Interviewer: Which surface does this minibinder cover on its target, a Streptomyces PAP2 family phosphatase?

Target: MKSVMRSAGRRTQQLDTQLLAGVRAGRERRLVVGSARGLSASAEHAAVWLALGLVGAAADRSRRGQWLAGVARVAAAHAASSAVKHVVKRERPSVAGSSPGAAPVGRWSFPSSHATSSAAAVAAYGPLLPPPLRVGLTAVSAGVVWSRLLLGVHYPTDVAAGAALGTAVAMAGSRTRSPHSLQQTSTTTEFMS

Starting binder: SEKMRLFAEFTALIAEAVDKLDYSDRIVAELGEAGKDEPAEIDREVDRIVARAVETFKEMPAA

Structure prediction before any mutation:
Amino acid sequence: MKSVMRSAGRRTQQLDTQLLAGVRAGRERRLVVGSARGLSASAEHAAVWLALGLVGAAADRSRRGQWLAGVARVAAAHAASSAVKHVVKRERPSVAGSSPGAAPVGRWSFPSSHATSSAAAVAAYGPLLPPPLRVGLTAVSAGVVWSRLLLGVHYPTDVAAGAALGTAVAMAGSRTRSPHSLQQTSTTTEFMS
Amino acid sequence: SEKMRLFAEFTALIAEAVDKLDYSDRIVAELGEAGKDEPAEIDREVDRIVARAVETFKEMPAA
Repeated sequence: MKSVMRSAGRRTQQLDTQLLAGVRAGRERRLVVGSARGLSASAEHAAVWLALGLVGAAADRSRRGQWLAGVARVAAAHAASSAVKHVVKRERPSVAGSSPGAAPVGRWSFPSSHATSSAAAVAAYGPLLPPPLRVGLTAVSAGVVWSRLLLGVHYPTDVAAGAALGTAVAMAGSRTRSPHSLQQTSTTTEFMS
Repeated sequence: SEKMRLFAEFTALIAEAVDKLDYSDRIVAELGEAGKDEPAEIDREVDRIVARAVETFKEMPAA
């Protein structure tokens, strides 16, 4: 009875390890690893995504409140991933740091902060972009996420959980800027008279 | 640490800017043309707050 839960945890870890090995076997070297390093570095500490939102606010002044709210959401998602890491304290895959220049900054594997901030950026900024740029954002975000698996610094479940967390944080706040939310706020005022 | 302090400061500045823009939107919705001067002043204050947030972002250590 109690052993069922321990067995489920071991099966999940075995599946995670097998899936990671499969992803890394397909990468098979050389040029792909270099691209993965560059992509991962640009997204460290959510930097590229925070910068994107600040640029969006400057370039799209009529919607800068929505862009800045997106920046706050990405920052919150990144902070949330850091908090979860210090609670869960999952060790990284044994191959983490085996590639030159690919050593992870932080110790803990779960969840992936890169996946969290990348997913939050797609959720927060995607609606503000025309379709070609939205596709580009999603593609770069997917590339960042993939790079963490190729570099062997995260398990697939770290990445999946990170993406879910980032999306959830970004979407939890987006309701305050929608036209429907503004109408809801206006209704509250009438009882004051 | 210093990284955490700068990240928290950045986040707080962005949140302040968002709050001020939300307040400005409420003023426009409630007062219309009668309240138009205050939103313009708030807009300039938000520009200053965002400029401080950008400087804080630049001070954060790169990877």

Designer: A mostly nonpolar helical patch, including Leu50, Leu54, Leu68, Val71 and several alanines, bordered by Arg61, Arg64 and Arg177. Two binder helices lay hydrophobic side chains across it and meet the arginines with aspartates. All structures and binding effects here are computed, not measured.

Interviewer: A quick check on glutamate in place of the binder's Met4, with threonine in place of Val54: gain, loss or wash?

Designer: A predicted gain, and this becomes the working design. Position 4 has no lasting target contact either way, and Thr54 grazes the target's Leu54 as valine did. The contacts don't explain the improvement.

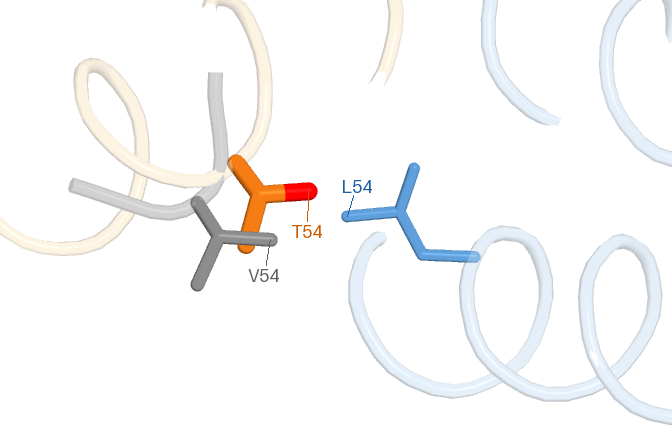
Threonine in place of Val54 beside target Leu54, with the old side chain gray, the new one orange and target residues blue. Throughout, dashed lines are the polar contacts of just the one model drawn; the text follows the consensus of the predictions, so the two can differ.

Interviewer: Does a variant with tryptophan in place of Asp47 and valine in place of Phe57 outperform the working design?

Designer: No, it is predicted to do far worse, with no reliable placement. Asp47 formed salt bridges with target Arg61 and Arg64, which tryptophan cannot do. Phe57 covered target Ala47, Leu50 and Ala51, and valine has less reach. Either loss could matter.

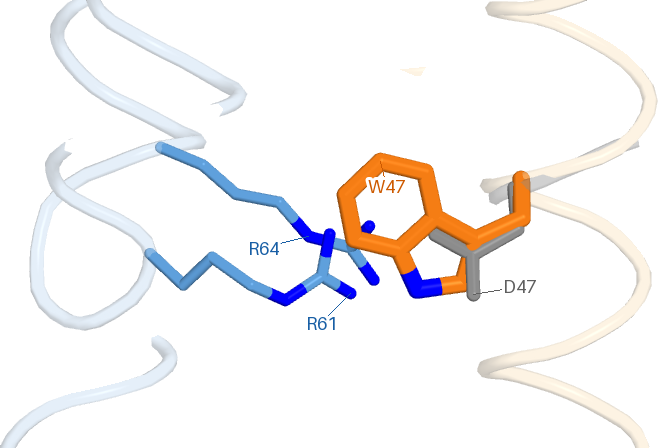
Tryptophan in place of Asp47, overlaid on the earlier pose near target Arg61 and Arg64.

Interviewer: Do valine in place of Leu21 and glycine in place of Ala63 push affinity up or down?

Designer: Neither, by prediction, so they aren't kept. Position 21 trades contact with target Arg64 for Gly65, while position 63, in the binder's tail, still only skims the target.

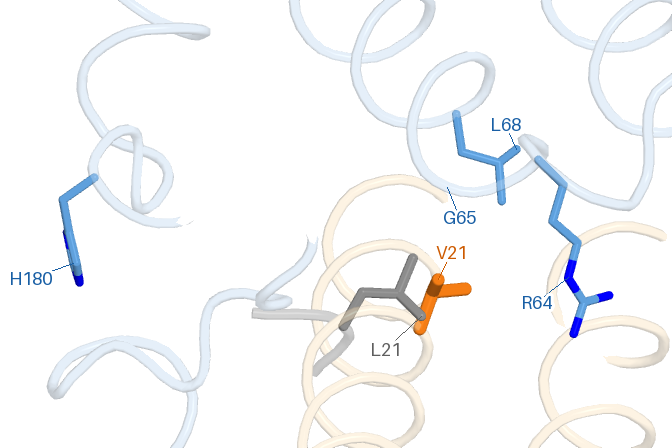
Valine in place of Leu21, with target Arg64, Gly65 and Leu68.

Interviewer: Evaluate tyrosine in place of Phe10, leucine in place of Val18 and proline in place of Val50: better, worse or equivalent?

Designer: Far worse in the model, with no dependable pose. Phe10 lay against target Leu50, Leu54 and Val71, and both valines against Leu68. A hydroxyl among nonpolar groups, extra bulk or a helix-breaking proline could each be responsible.

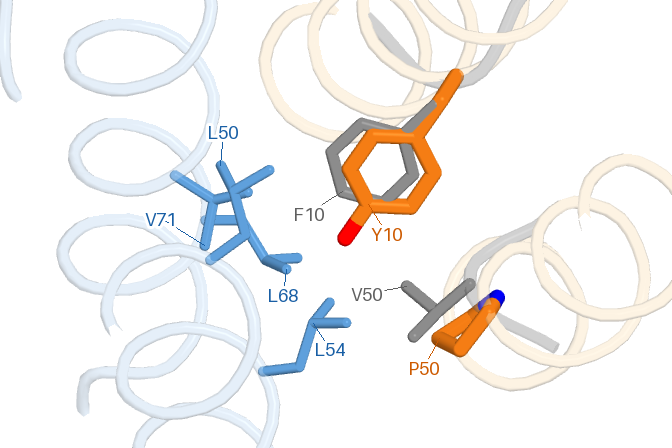
Tyrosine in place of Phe10 and proline in place of Val50, overlaid on the earlier pose by target Leu50, Leu54, Leu68 and Val71.

Interviewer: Alanine in place of Leu21 and isoleucine in place of Ser24: gain, loss or wash?

Designer: A large predicted loss, leaving the binder's position uncertain. Leu21 rested on target Arg64, while Ser24 had no regular contact. Since valine was tolerated at 21, alanine may be too small, but the isoleucine could also be at fault.

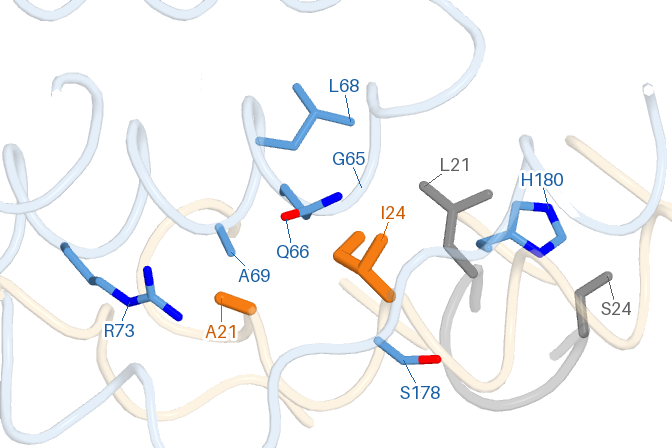
Alanine in place of Leu21 and isoleucine in place of Ser24, overlaid on the earlier pose near target Gly65, Leu68 and Ala69.

Interviewer: Would tyrosine in place of Pro39 and serine in place of Ala63 beat the working design?

Designer: No, predicted binding is on par, so neither stays. Position 39 remains off the interface, and the tail loses only faint contacts with target Glu44, His45 and Val105.

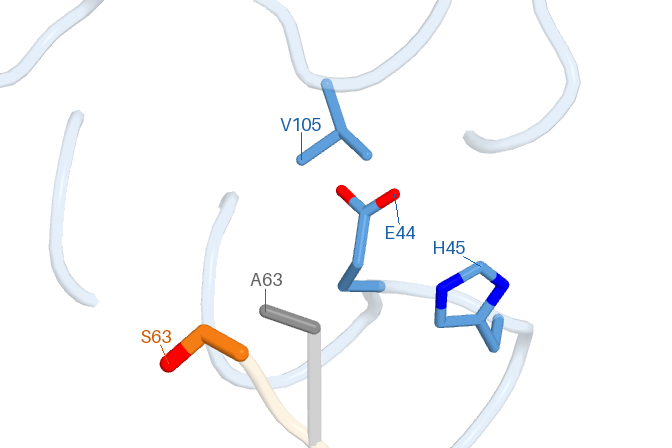
Serine in place of Ala63, with target Glu44, His45 and Val105.

Interviewer: Which way do leucine in place of Ile14 and asparagine in place of Ala17 move affinity?

Designer: Sharply down, the model suggests, and it finds no convincing pose. Ile14 fitted against target Leu68, Val71 and Ala72, and Ala17 brushed Leu68. Leucine branches differently, and asparagine brings a polar group beside that nonpolar patch. Either might spoil the fit.

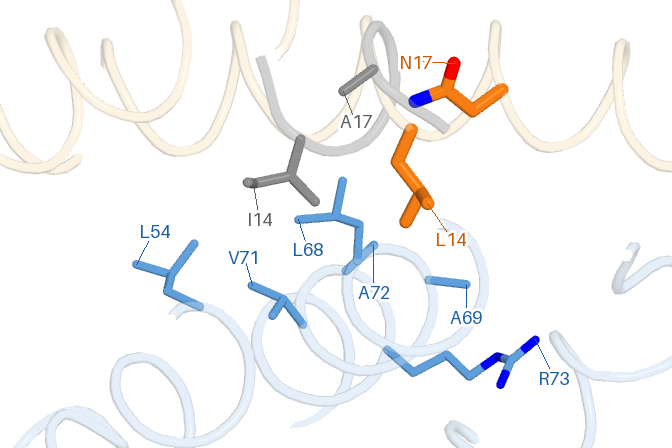
Leucine in place of Ile14 and asparagine in place of Ala17, overlaid on the earlier pose by target Leu68, Val71 and Ala72.

Interviewer: Better, worse or equivalent with tyrosine in place of Asp25 and leucine in place of Pro61?

Designer: A better predicted binder, and both mutations join the working design. Light contacts move from target Pro179 to Leu182 at position 25, and from His45 to Ala47 at 61. The binder's Lys3 loses a hydrogen bond to His45. Leucine may suit the helix end better than proline, but neither mutation can be credited alone.

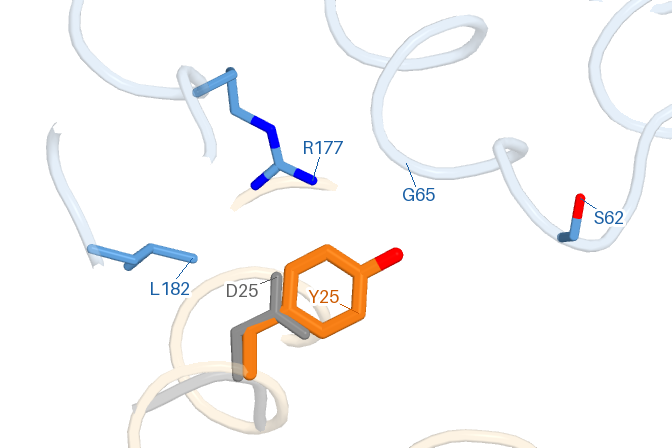
Tyrosine in place of Asp25, with the old binder overlaid on the new pose near target Ser62, Arg177 and Leu182.

Interviewer: Gain, loss or wash for glutamate in place of Asp43, leucine in place of Phe57 and methionine in place of Leu61?

Designer: A computed wash, so we move on without them. Glu43 keeps a backbone hydrogen bond to target Arg64 but loses the salt bridge. Leu57 holds target Leu50 and Ala51 while giving up Ala47 and Leu54. Met61 settles against Ala47, and the binder's Met60 against target His45, perhaps compensating.

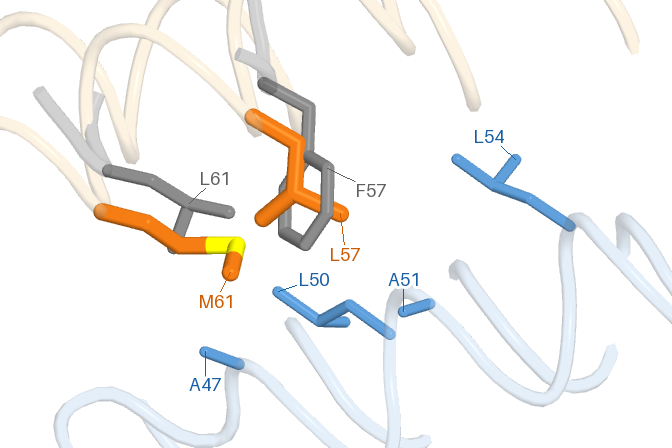
Leucine in place of Phe57 and methionine in place of Leu61, with target Ala47, Leu50, Ala51 and Leu54.

Interviewer: Is a variant with tyrosine in place of Phe7, glutamate in place of Asp22 and isoleucine in place of Phe57 an improvement?

Designer: No, it is predicted to fall far behind, without a trustworthy pose. Phe7 met target Ala75 and His78, Asp22 paired with Arg177, and Phe57 spanned the patch around Leu50. These mutations preserve general chemical character, so exact shape may matter somewhere among them.

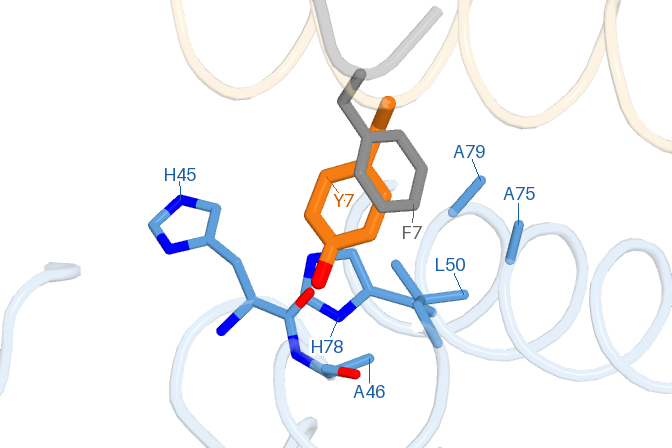
Tyrosine in place of Phe7, overlaid on the earlier pose near target Leu50, Ala75 and His78.

Interviewer: What is your view of arginine in place of Ser24, alanine in place of Pro39 and serine in place of Glu55: affinity up or down?

Designer: Up, as modelled, and all three enter the working design. None of these positions holds a target contact before or after. An effect on the binder's own helices or charge is possible, but that is inference.

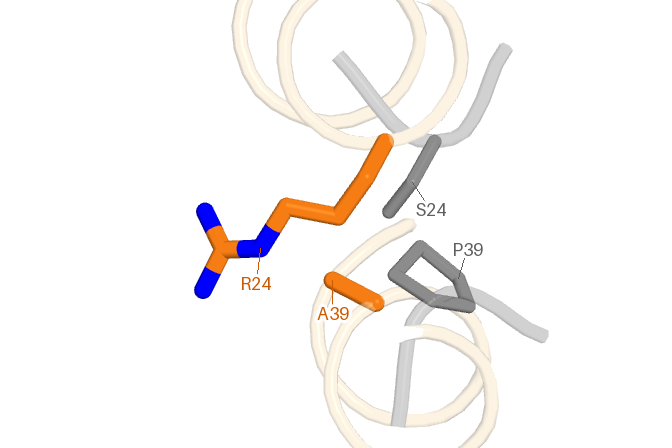
Arginine in place of Ser24 and alanine in place of Pro39, with no target residue close enough to draw.

Interviewer: How do you rate alanine in place of Val46 with arginine in place of Met60?

Designer: A much worse predicted binder, which cannot be placed reliably. Val46 leaned on target Arg64, and Met60 just reached His45. Alanine may leave a gap, or arginine may add unwelcome charge.

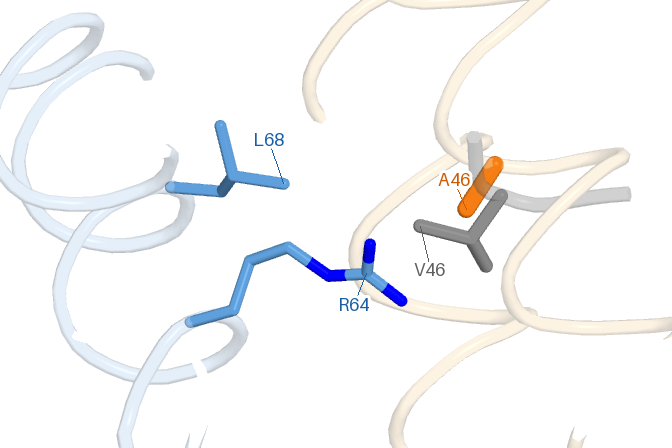
Alanine in place of Val46, with target Arg64 and Leu68.

Interviewer: Serine in place of Val18 and valine in place of Phe57: gain, loss or wash?

Designer: A heavy predicted loss, and the pose moves. Ser18 gives up valine's contacts with target Leu68, Ala69 and Arg177. Val57 retains Ala47, Leu50 and Ala51 but loses Leu54. Variants with valine or isoleucine at 57 fare badly, unlike the one with leucine, so branching next to the backbone may be unsuitable, though other mutations always accompany it.

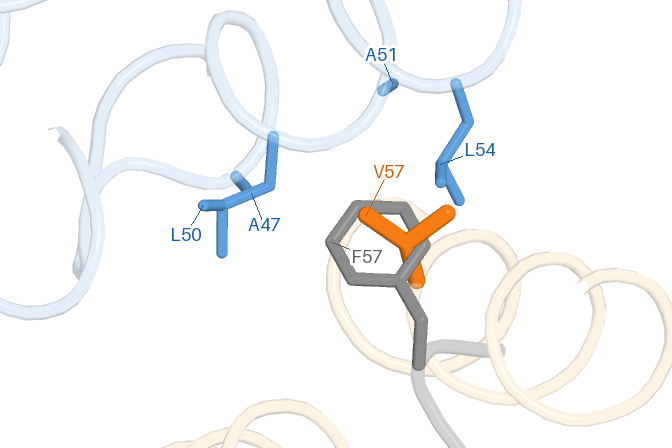
Valine in place of Phe57, with target Ala47, Leu50, Ala51 and Leu54.

Interviewer: Do histidine in place of Ala17, serine in place of Tyr25 and glutamate in place of Asp47 improve on the working design?

Designer: No, the prediction is far worse, with no settled pose. Tyr25 only brushed target Ser62. Histidine might crowd target Leu68, while glutamate keeps the charge but could misalign the salt bridges to Arg61 and Arg64.

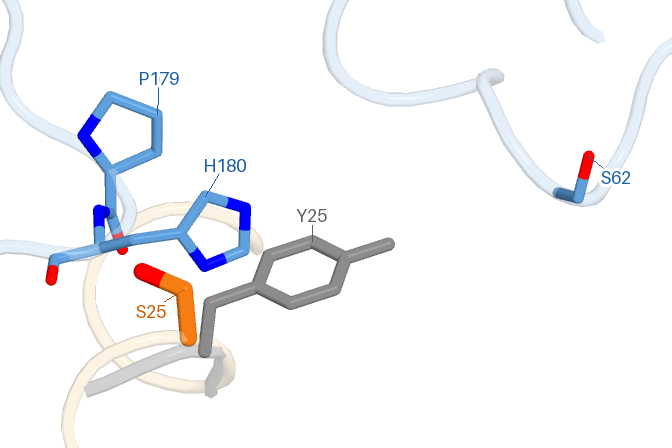
Serine in place of Tyr25, overlaid on the earlier pose near target Ser62, Pro179 and His180.

Interviewer: Does affinity rise or fall with glutamate in place of Asp19 and tryptophan in place of Tyr25?

Designer: Computed affinity stays about level, and the working design stands. Position 19 loses its salt bridge to target Arg177, and 25 its slight touch on Ser62. Both seem dispensable, perhaps because the binder's Asp22 is also available to Arg177.

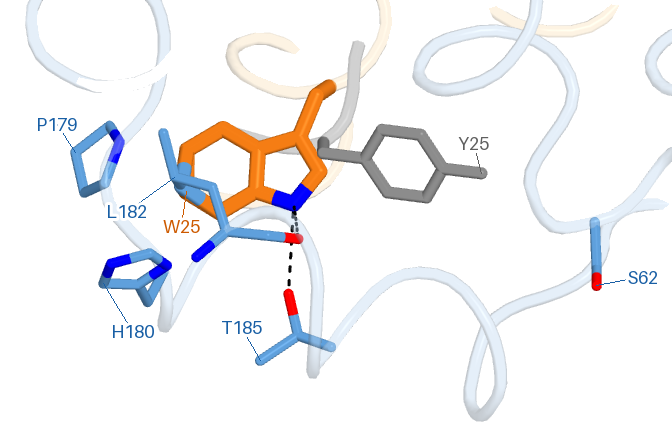
Tryptophan in place of Tyr25, with target Ser62, Pro179 and Leu182.

Interviewer: Evaluate glutamine in place of Arg26 and isoleucine in place of Leu61.

Designer: Equivalent by prediction, and not adopted. Gln26 drops a faint contact with target Gln184, and Ile61 sits more firmly on Ala47. The pose also moves, so closer local packing needn't mean an overall gain.

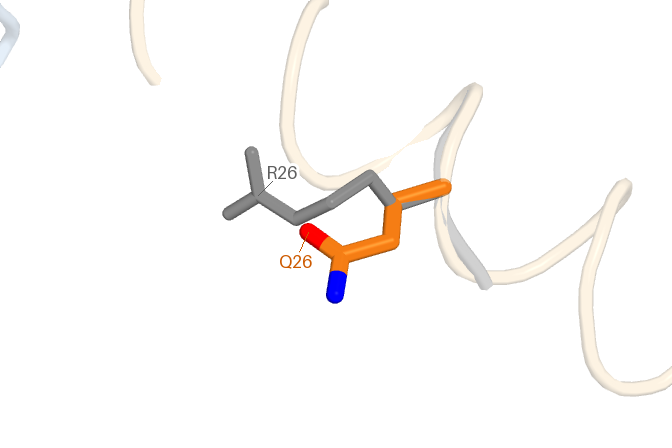
Glutamine in place of Arg26, with the old binder overlaid on the new pose and no target residue near enough to draw.

Interviewer: Gain, loss or wash for aspartate in place of both Tyr25 and Arg26?

Designer: A predicted wash, so neither is kept. Asp26 gains a salt bridge to target Arg177 and contact with Leu182, but Asp25 no longer reaches Ser62, and the binder's Phe7 loses target Leu50. These may cancel. Restoring Asp25 without a clear cost also casts doubt on tyrosine's share of the earlier gain.

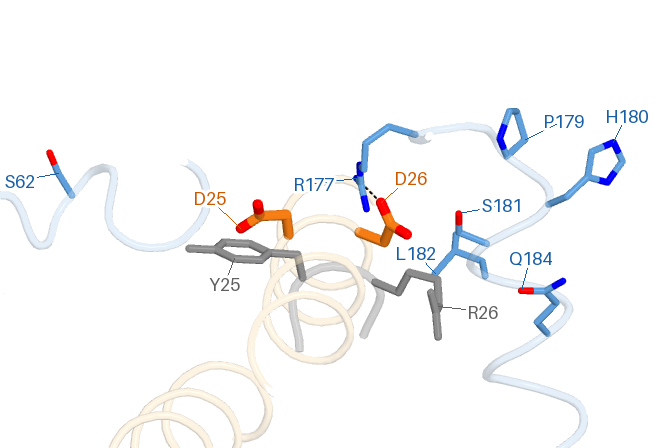
Aspartate in place of both Tyr25 and Arg26, with target Ser62, Arg177, Leu182 and Gln184.

Interviewer: Which design comes out best overall?

Designer: The working design, carrying Glu4, Arg24, Tyr25, Ala39, Thr54, Ser55 and Leu61: SEKERLFAEFTALIAEAVDKLDYRYRIVAELGEAGKDEAAEIDREVDRIVARATSTFKEMLAA

It is predicted to bind far better than the start, with a confidently modelled interface.

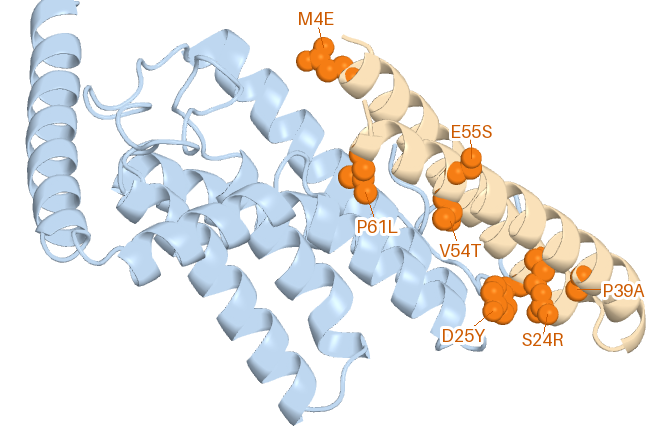
The final complex, with the target pale blue, the binder pale orange and side chains that differ from the start as orange spheres.

Interviewer: So what does this target want from a binder?

Designer: The predictions favor a closely fitted nonpolar core: the binder's Phe7, Phe10 and Phe57 around target Leu50, Ile14, Val18 and Val50 around Leu68, and small Thr11 against Ala75. At the border, they favor binder Asp43, Val46 and Asp47 by target Arg64, with Asp47 also reaching Arg61, and Asp22 by Arg177.

They argue against polar groups or proline in that core, enlarging the binder's Ala17, replacing Asp47, or putting valine or isoleucine at 57, though each warning rests on combined mutations. The predicted gains all come from positions with little or no target contact, so the favored approach is to preserve the core and vary its surroundings.